The site on protein ALP1-like isoform X1, from Aculeata, poses a mixed chemical problem: a binder must cover a largely helical patch of aromatic and aliphatic side chains while also accommodating the arginines and glutamines around it.

The target sequence, which may be one domain of the protein: MKKKKYASHYRNEKEFPGVIGAIDGSHIRIDKPTEDPNSYINRKQYFSLYIQGVANHNMKFLDVFVGYPGSVHDTRVFKNSPVRNDLHELCRDNYYLLGDSAYPCLKQLIVPFKDNGYLTHAQRNFNQKLSSCRVIIENAFGCLKQQFRQLYYFKLRDIVRMVRIIHACYVFHNMANAGEI

The starting design, a 66-residue minibinder: MTEEEEKAFDDLTEVWLEDQGLPDIPEEDYEPILEKTDKHYYISVRFKDEDTGEIKRVEILELKRR

Folding the sequences together gives this model.
């Protein structure tokens, strides 16, 4: 996946310029694959592929990392992902991503303040804005999954074919979502 | 179209042809088609059926535009 620099800001994050997007992961349900099926069984006991995505406020995917089996723990995918190695290059001093509490808090990756009952108004407002960004990426995953399900009549059982089709679905999602401000 | 979009079209078309049992159709005998309306994109493949000589067009994917 080619790296891109992004110089964009969340529209609803007026006091925190430099947010370029939010990162999250999702499980894409698949039928039992022909090769090594047990590695694709997730904790909820269904076969899946794990996808990690970065999406901006317009529901456009800026990055997609797909191909991990569903048995892999969510937190390990980020630690091994290209985007973790690219954060310093893309975000340096001026830009950053938002993530949920499962992600590490890094200079370029900001997560919610822990709610101990004493959050300030500013901290609560920040957590609310972060929660709104998570809704946007969840909706983007929903669209991607819907496109994949439309194509599942192809009788896909080969992981390589599934990954190719999922990646095509992400590209088509961005094409159909072009022009959103 | 971007190079990324072109690859996505190629991948979708190739997998579809393989699923239909048609992986060896020469490139000149099939054509991926993108149609755009106000609300949707439609991705189709047009190809020549070697057994009948009939030109067929099959819709593969419908995308809602946002």
């Amino acid at each position: 996946m080619k790296k891109k620099k992004y110089a964009s800001h969340y529209r609803n994050e007026k006091e925190f310029p430099g947010v370029i997007g939010a990162i999250d992961g999702s499980h894409i349900r698949i039928d039992k694959p022909t090769e090594d099926p047990n590695s694709y069984i997730n904790r909820k006991q269904y076969f899946s592929l794990y996808i990690q995505g970065v999406a901006n406020h317009n529901m456009k995917f800026l990055d997609v990392f797909v191909g991990y089996p569903g048995s892999v723990h969510d937190t390990r995918v980020f630690k091994n992902s290209p985007v973790r190695n690219d954060l310093h290059e893309l975000c340096r001093d001026n830009y950053y991503l938002l993530g949920d509490s499962a992600y590490p808090c890094l200079k370029q990756l900001i997560v919610p303040f822990k709610d101990n009952g004493y959050l300030t108004h500013a901290q609560r407002n920040f957590n609310q804005k972060l929660s709104s960004c998570r809704v946007i990426i969840e909706n983007a995953f929903g669209c991607l999954k819907q496109q994949f399900r439309q194509l599942y009549y192809f009788k896909l059982r080969d992981i390589v074919r599934m990954v190719r089709i999922i990646h095509a679905c992400y590209v088509f999602h961005n094409m159909a979502n072009a022009g959103e401000i | 179209m971007t190079e990324e979009e072109e690859k996505a079209f190629d991948d979708l078309t190739e997998v579809w042809l393989e699923d239909q049992g048609l992986p060896d159709i020469p490139e000149e005998d099939y054509e991926p088609i993108l149609e755009k309306t106000d609300k949707h994109y439609y991705i189709s493949v047009r190809f020549k059926d070697e057994d009948t000589g009939e030109i067929k067009r099959v819709e593969i994917l419908e995308l809602k535009r946002r």

All structures here are computed rather than measured, and the effect of each change is likewise inferred from the predicted interface.

The binder's first helix lays A8, F9, L12, V15 and W16 across a patch that includes the target's F154 and F172, while D11, E14 and E18 pair with target arginines. The binder's strands cover the adjoining surface. Below, residues numbered up to 66 are the binder's, and higher numbers are the target's. Each variant is made from the current lead, initially the starting design.

## E14D

The E14D variant, set against the current lead, is predicted to be an equivalent binder. Aspartate is one methylene shorter, but from this helix position it still forms the salt bridge with R164, which suggests some latitude in the acid's reach. Elsewhere, R66 loses its hydrogen bond to N177. E14 stays.

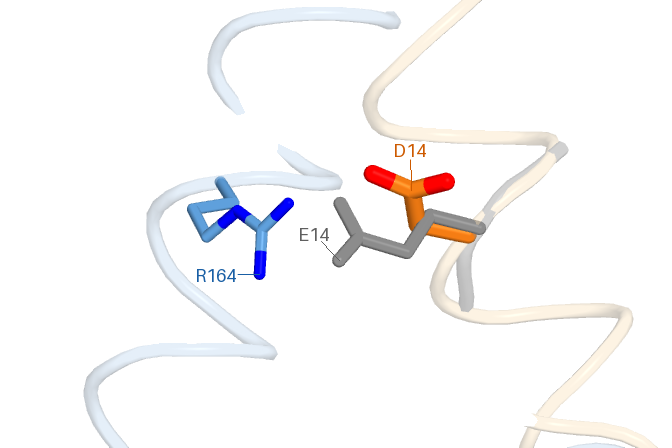
E14D beside target R164, with the old side chain in gray, the new one in orange and the target in blue. These views use one predicted model apiece and draw its polar contacts as dashes; a bond that most other predictions lack is treated as absent in the text.

## V15A+D19E+Y41R

V15A+D19E+Y41R yields a binder expected to grip the target far less firmly than the current lead. Beforehand, V15 touches F154 and I165, D19 touches F154, and Y41, on the second strand, covers M175 and A176. The variant cannot be placed reliably on the target. Lost hydrophobic cover is a plausible cause, but no single change can be blamed, and none is kept.

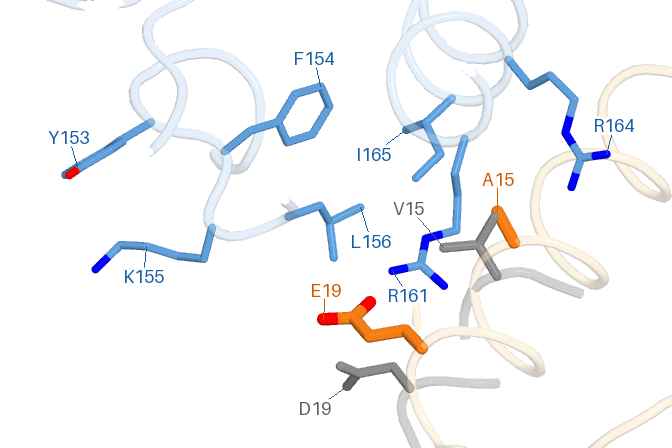
V15A+D19E, with target residues including F154, R161 and I165.

## W16K

With W16K, predicted binding is judged far worse than the current lead's. The helix's W16 rests against F154, whereas the lysine variant has no dependable bound structure. A flexible, charged chain is probably a poor substitute for a broad ring beside phenylalanine. W16 stays.

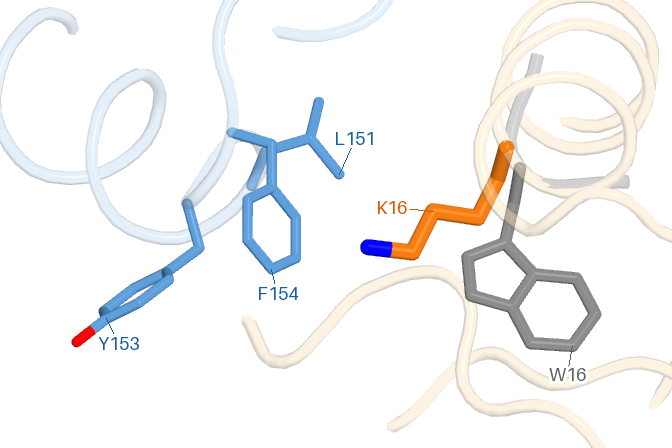
W16K near target L151, Y153 and F154.

## L63I

Under L63I, modelled binding is preserved. On the third strand, leucine touches Q147 and F172; isoleucine retains only F172. I60 gains a backbone hydrogen bond to Y153, while R66 loses its bond to N177. These shifts may offset one another, and L63 remains.

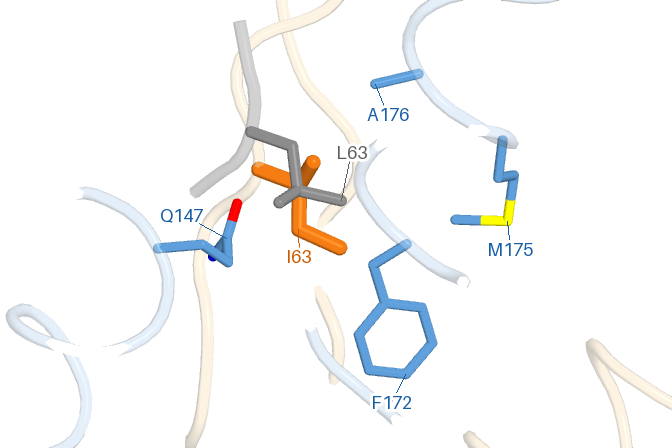
L63I with target Q147, F172, M175 and A176.

## W16M

In the presence of W16M, predicted binding appears greatly diminished. Methionine still reaches F154, but L12 and V15 both lose touch with that ring, and the R66 hydrogen bond to N177 disappears. Taken with W16K, this suggests that position 16 needs an aromatic shape, since hydrophobicity alone falls short. The change is dropped.

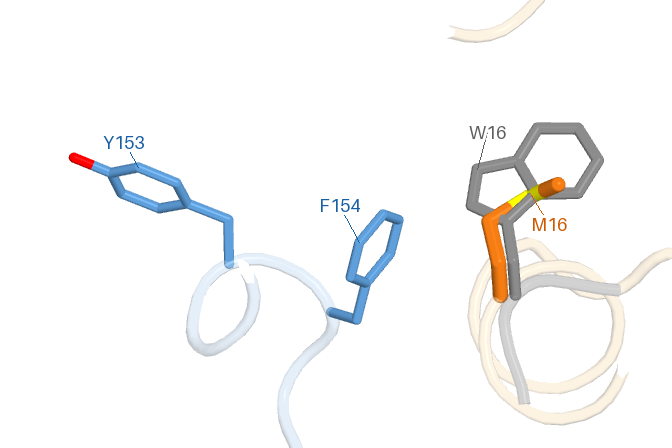
W16M beside target Y153 and F154.

## F9L

The F9L variant is a stronger predicted binder and becomes the current lead. Both side chains meet F172, so the visible gains lie elsewhere on the helix: D11 settles against R164, and W16 forms a hydrogen bond to Y153. The smaller leucine may let the whole helix sit more comfortably.

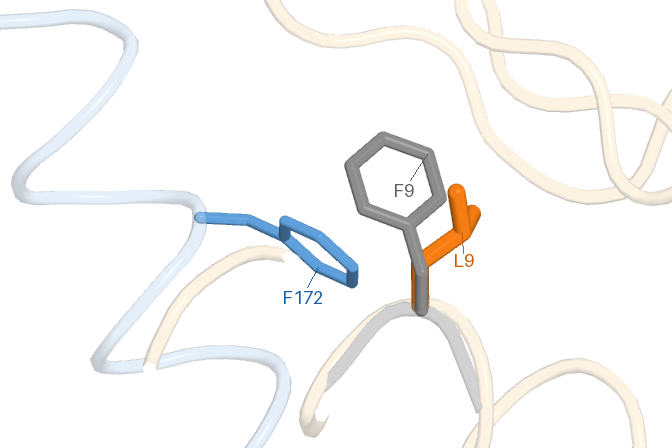
F9L next to target F172.

## A8D

A8D yields a binder computed to hold the target much less firmly. The helix's alanine nestles among A168, V171 and F172. Aspartate keeps those neighbors and adds a hydrogen bond to H167, but D11 no longer lies against R164, and L12 and V15 leave F154. The new bond probably cannot repay the cost of pushing a charge into a tight, nonpolar spot. A8 stays.

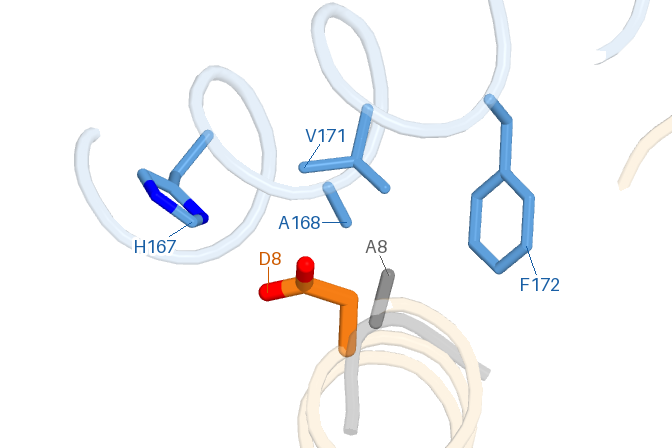
A8D among target H167, A168, V171 and F172.

## V15I+S44Y+E62K

Against the current lead, the predicted binding of V15I+S44Y+E62K is judged equivalent. Isoleucine keeps valine's contacts with F154 and I165, trading L156 for R161 and R164, while D11 loses its close fit against R164. Strand position 44 has no lasting target contact either way. Position 62 bonds to Q150 through its backbone, which may explain why a charge reversal is tolerated. None is carried forward.

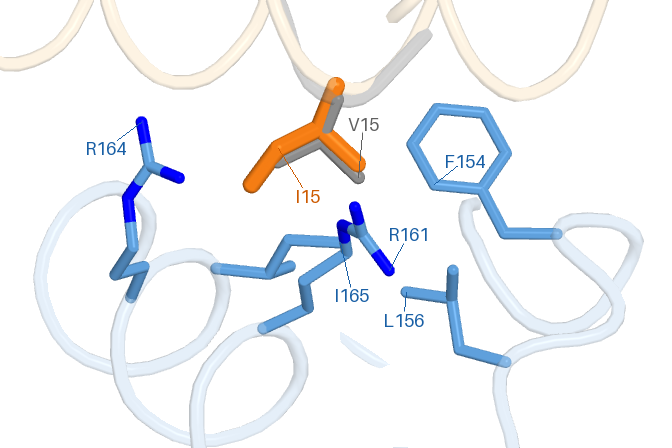
V15I with target F154, L156, R161, R164 and I165.

## Y41L+I43F+L61Q

Modelled binding under Y41L+I43F+L61Q is severely impaired. All three changes lie on the strands. L41 keeps M175 and A176 and adds F172, but lacks tyrosine's hydrogen bond to the G179 backbone. Position 43 still meets F172. Q61 gives up leucine's contacts with Q150, L151 and F172, instead touching F148 and bonding to the Q147 backbone.

Although L63 and R65 now reach A176, the helix loses contacts with L151, Y153 and F172. A polar residue at 61 is a reasonable suspect, but its effect is not isolated. The set is discarded.

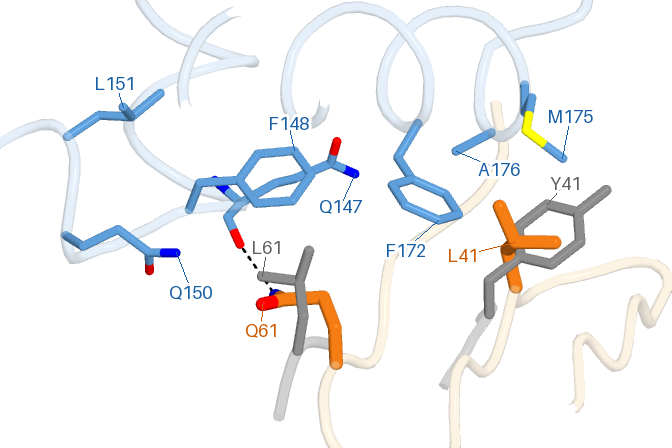
Y41L+L61Q, with target residues including Q147, L151, F172 and M175.

## K36N

With K36N present, predicted binding appears unaffected. This first-strand lysine only grazes E180, and asparagine makes no persistent contact, so the position seems peripheral. L61 also slips away from F172 at no evident cost. The current lead stands.

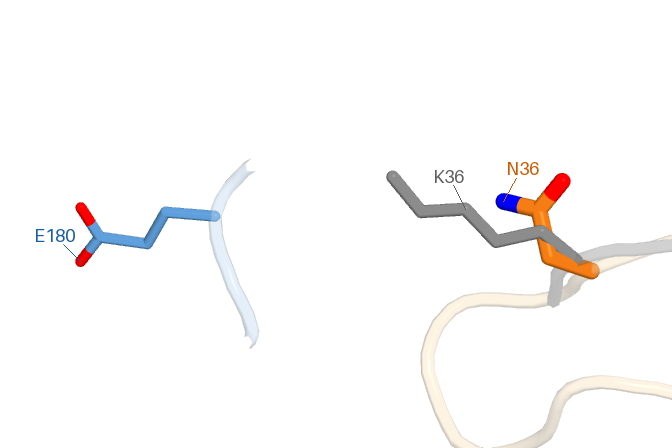
K36N near target E180.

## D19S

Set against the current lead, D19S is predicted to bind more strongly, and it is carried forward. Both helix residues touch F154, but with serine the third strand's I60 also reaches that ring, while D11 eases away from R164. A small, neutral side chain may suit this aromatic neighbor better than a carboxylate, which is costly to strip of water.

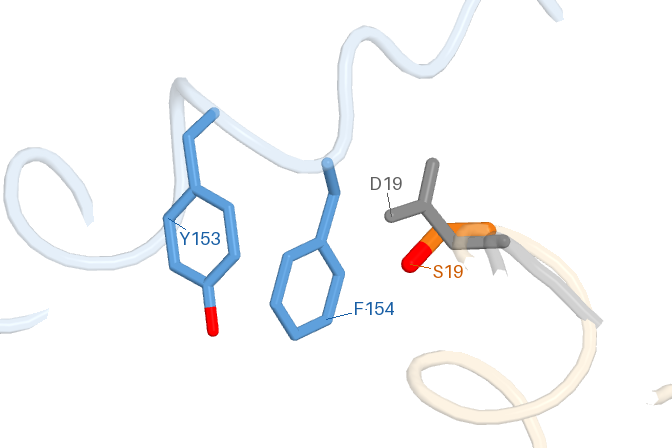
D19S beside target Y153 and F154.

## W16Y

W16Y yields a binder expected to grip about as firmly as the current lead. Tyrosine lies against Y153 and F154, as tryptophan does. The side-chain hydrogen bond to Y153 goes, a backbone bond from I60 to Y153 appears, and L61 leaves F172. Given the lysine and methionine results, an aromatic ring seems to be what matters. W16 is retained.

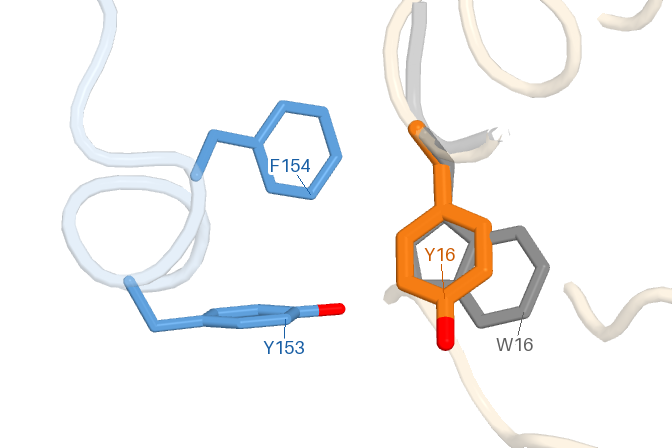
W16Y with target Y153 and F154.

## E5R

The computed binding of E5R is judged worse than the current lead's. Early in the helix, glutamate lies along V171 and M175. Arginine keeps M175 but trades V171 for E180. Approaching an opposite charge apparently does not make up for the lost nonpolar contact, though the contacts leave the cause uncertain. The change is dropped.

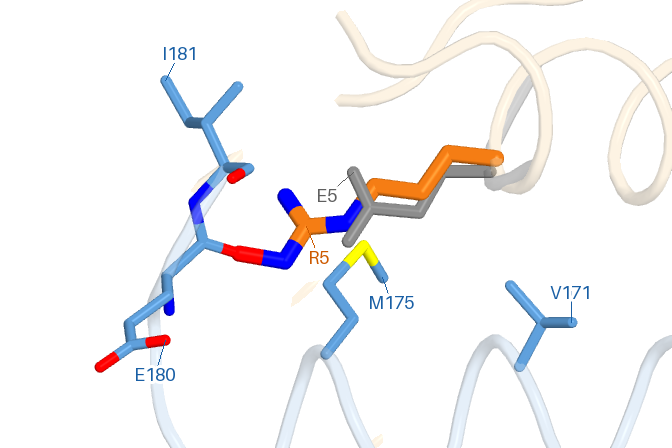
E5R near target V171, M175, E180 and I181.

## V15R

Under V15R, predicted binding is strongly impaired. Valine sits among F154, L156, R161 and I165. Arginine loses L156 and brings its positive charge close to R161 and R164, making repulsion a likely cause. The E14 salt bridge to R164 also breaks, along with the E4 hydrogen bond to Y170 and the L61 contact with F172. V15 stays.

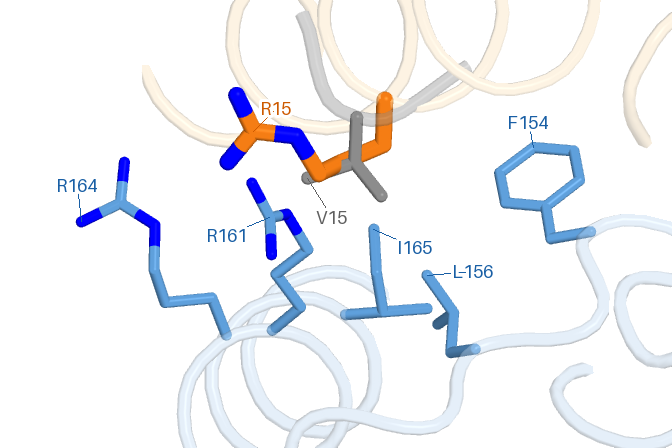
V15R among target F154, L156, R161, R164 and I165.

## L12M+D29N+I60L

In the presence of L12M+D29N+I60L, modelled binding appears unaffected. Methionine keeps L151 and F172 and exchanges F154 for I165. Position 60 also gives up F154, only brushing L151 and Y153, and loop position 29 has no stable target contact before or after. W16 loses its hydrogen bond to Y153, and L61 its contact with F172. A level result can conceal opposing effects, and none of these changes is adopted here.

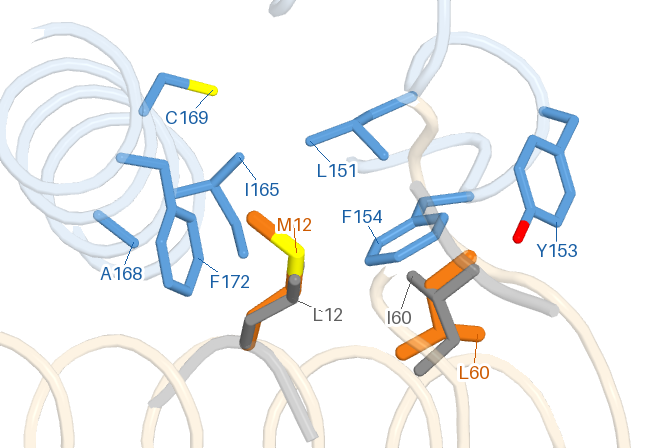
L12M+I60L, with target residues including L151, F154, I165 and F172.

## L12E+V15Q+L63I

The L12E+V15Q+L63I variant is predicted to be a far weaker binder, with no trustworthy bound arrangement. In the current lead, L12 and V15 together cover L151, F154, I165 and F172, while L63 touches Q147 and F172. Since L63I alone is neutral in the starting design, the two polar helix changes are the likelier cause, though they cannot be separated. None is kept.

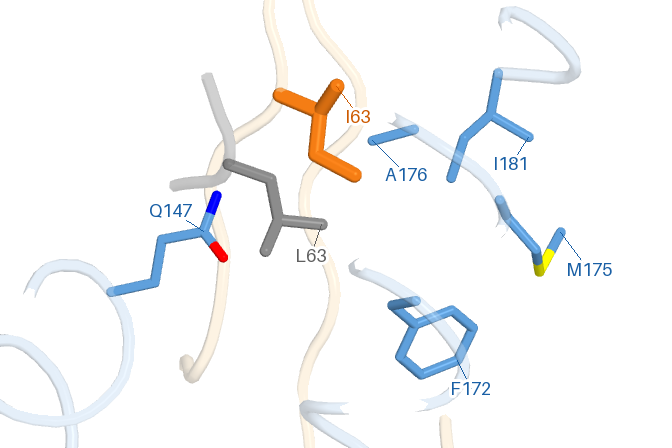
L63I with target Q147, F172, M175, A176 and I181.

## E5I+L12M+L63V

E5I+L12M+L63V yields a binder predicted to grip more firmly, and it becomes the current lead. I5 touches M175 but not V171. M12 keeps leucine's contacts with L151, F154 and F172 and adds I165, while V63 still meets Q147 and F172. E4 loses its hydrogen bond to Y170. Fuller hydrophobic cover may explain the gain, but the credit belongs to the set. Because position 5 leaves V171 here too, that loss alone may not explain E5R.

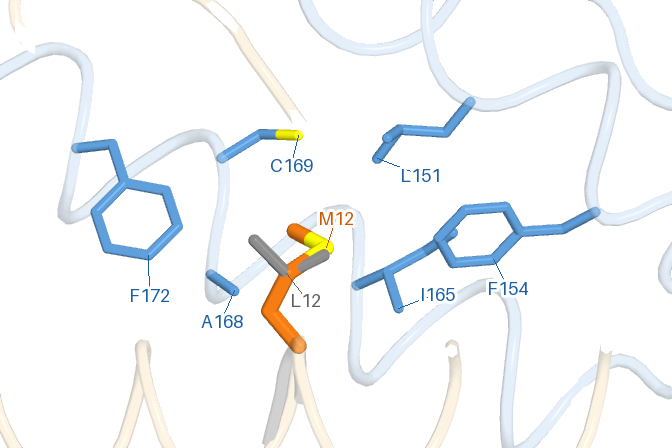
L12M, with target residues including L151, F154, I165 and F172.

## E4L

Compared with the current lead, the predicted binding of E4L is judged equivalent. Either side chain touches V171 from the start of the helix, and I60 gains a backbone hydrogen bond to Y153. Extra hydrophobicity seems to offer little here, so E4 stays.

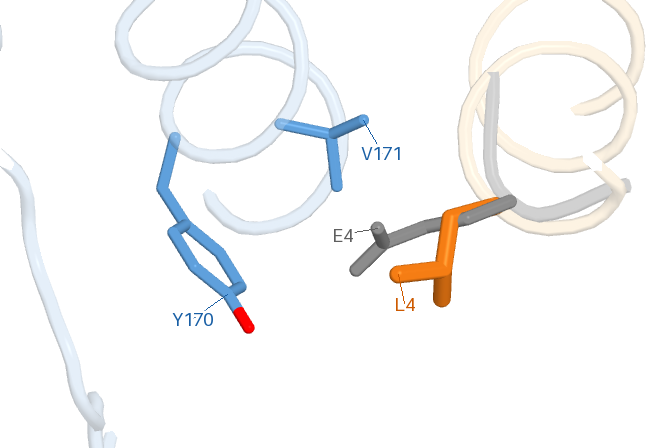
E4L beside target Y170 and V171.

## The final design

The best design overall carries E5I+F9L+L12M+D19S+L63V. It is predicted to bind far better than the start, and its interface is modelled with confidence.

Its sequence: MTEEIEKALDDMTEVWLESQGLPDIPEEDYEPILEKTDKHYYISVRFKDEDTGEIKRVEILEVKRR

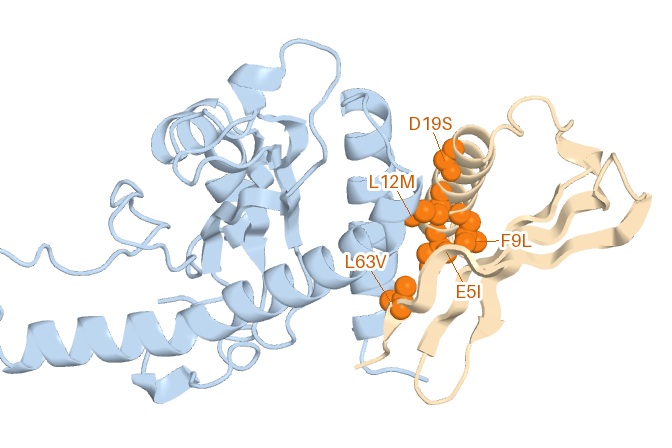
The whole final complex, with the target in pale blue, the binder in pale orange and side chains that differ from the start as orange spheres.

## What this target wants

The predictions favor a helix with a continuous nonpolar face spanning the target's F154 and F172. On the binder, that means a small alanine at 8, leucine over phenylalanine at 9, methionine or leucine at 12, valine or isoleucine at 15, and an aromatic ring at 16. Serine is preferred to aspartate at 19, and isoleucine at 5 belongs to a favorable combination.

Beside the helix, the binder's Y41, I43, L61 and an aliphatic residue at 63 extend the cover over the target's F172 and M175. Acids at 11, 14 and 18 complement target R164 and R161, while position 62 contributes through its backbone.

The predictions argue against aspartate at 8, arginine at 5 or 15, and loss of the ring at 16. Less directly, since the evidence comes from combined changes, they disfavor polar side chains at 12, 15, 41 and 61. Individual hydrogen bonds often come and go at little predicted cost, so keeping the hydrophobic face well fitted comes first.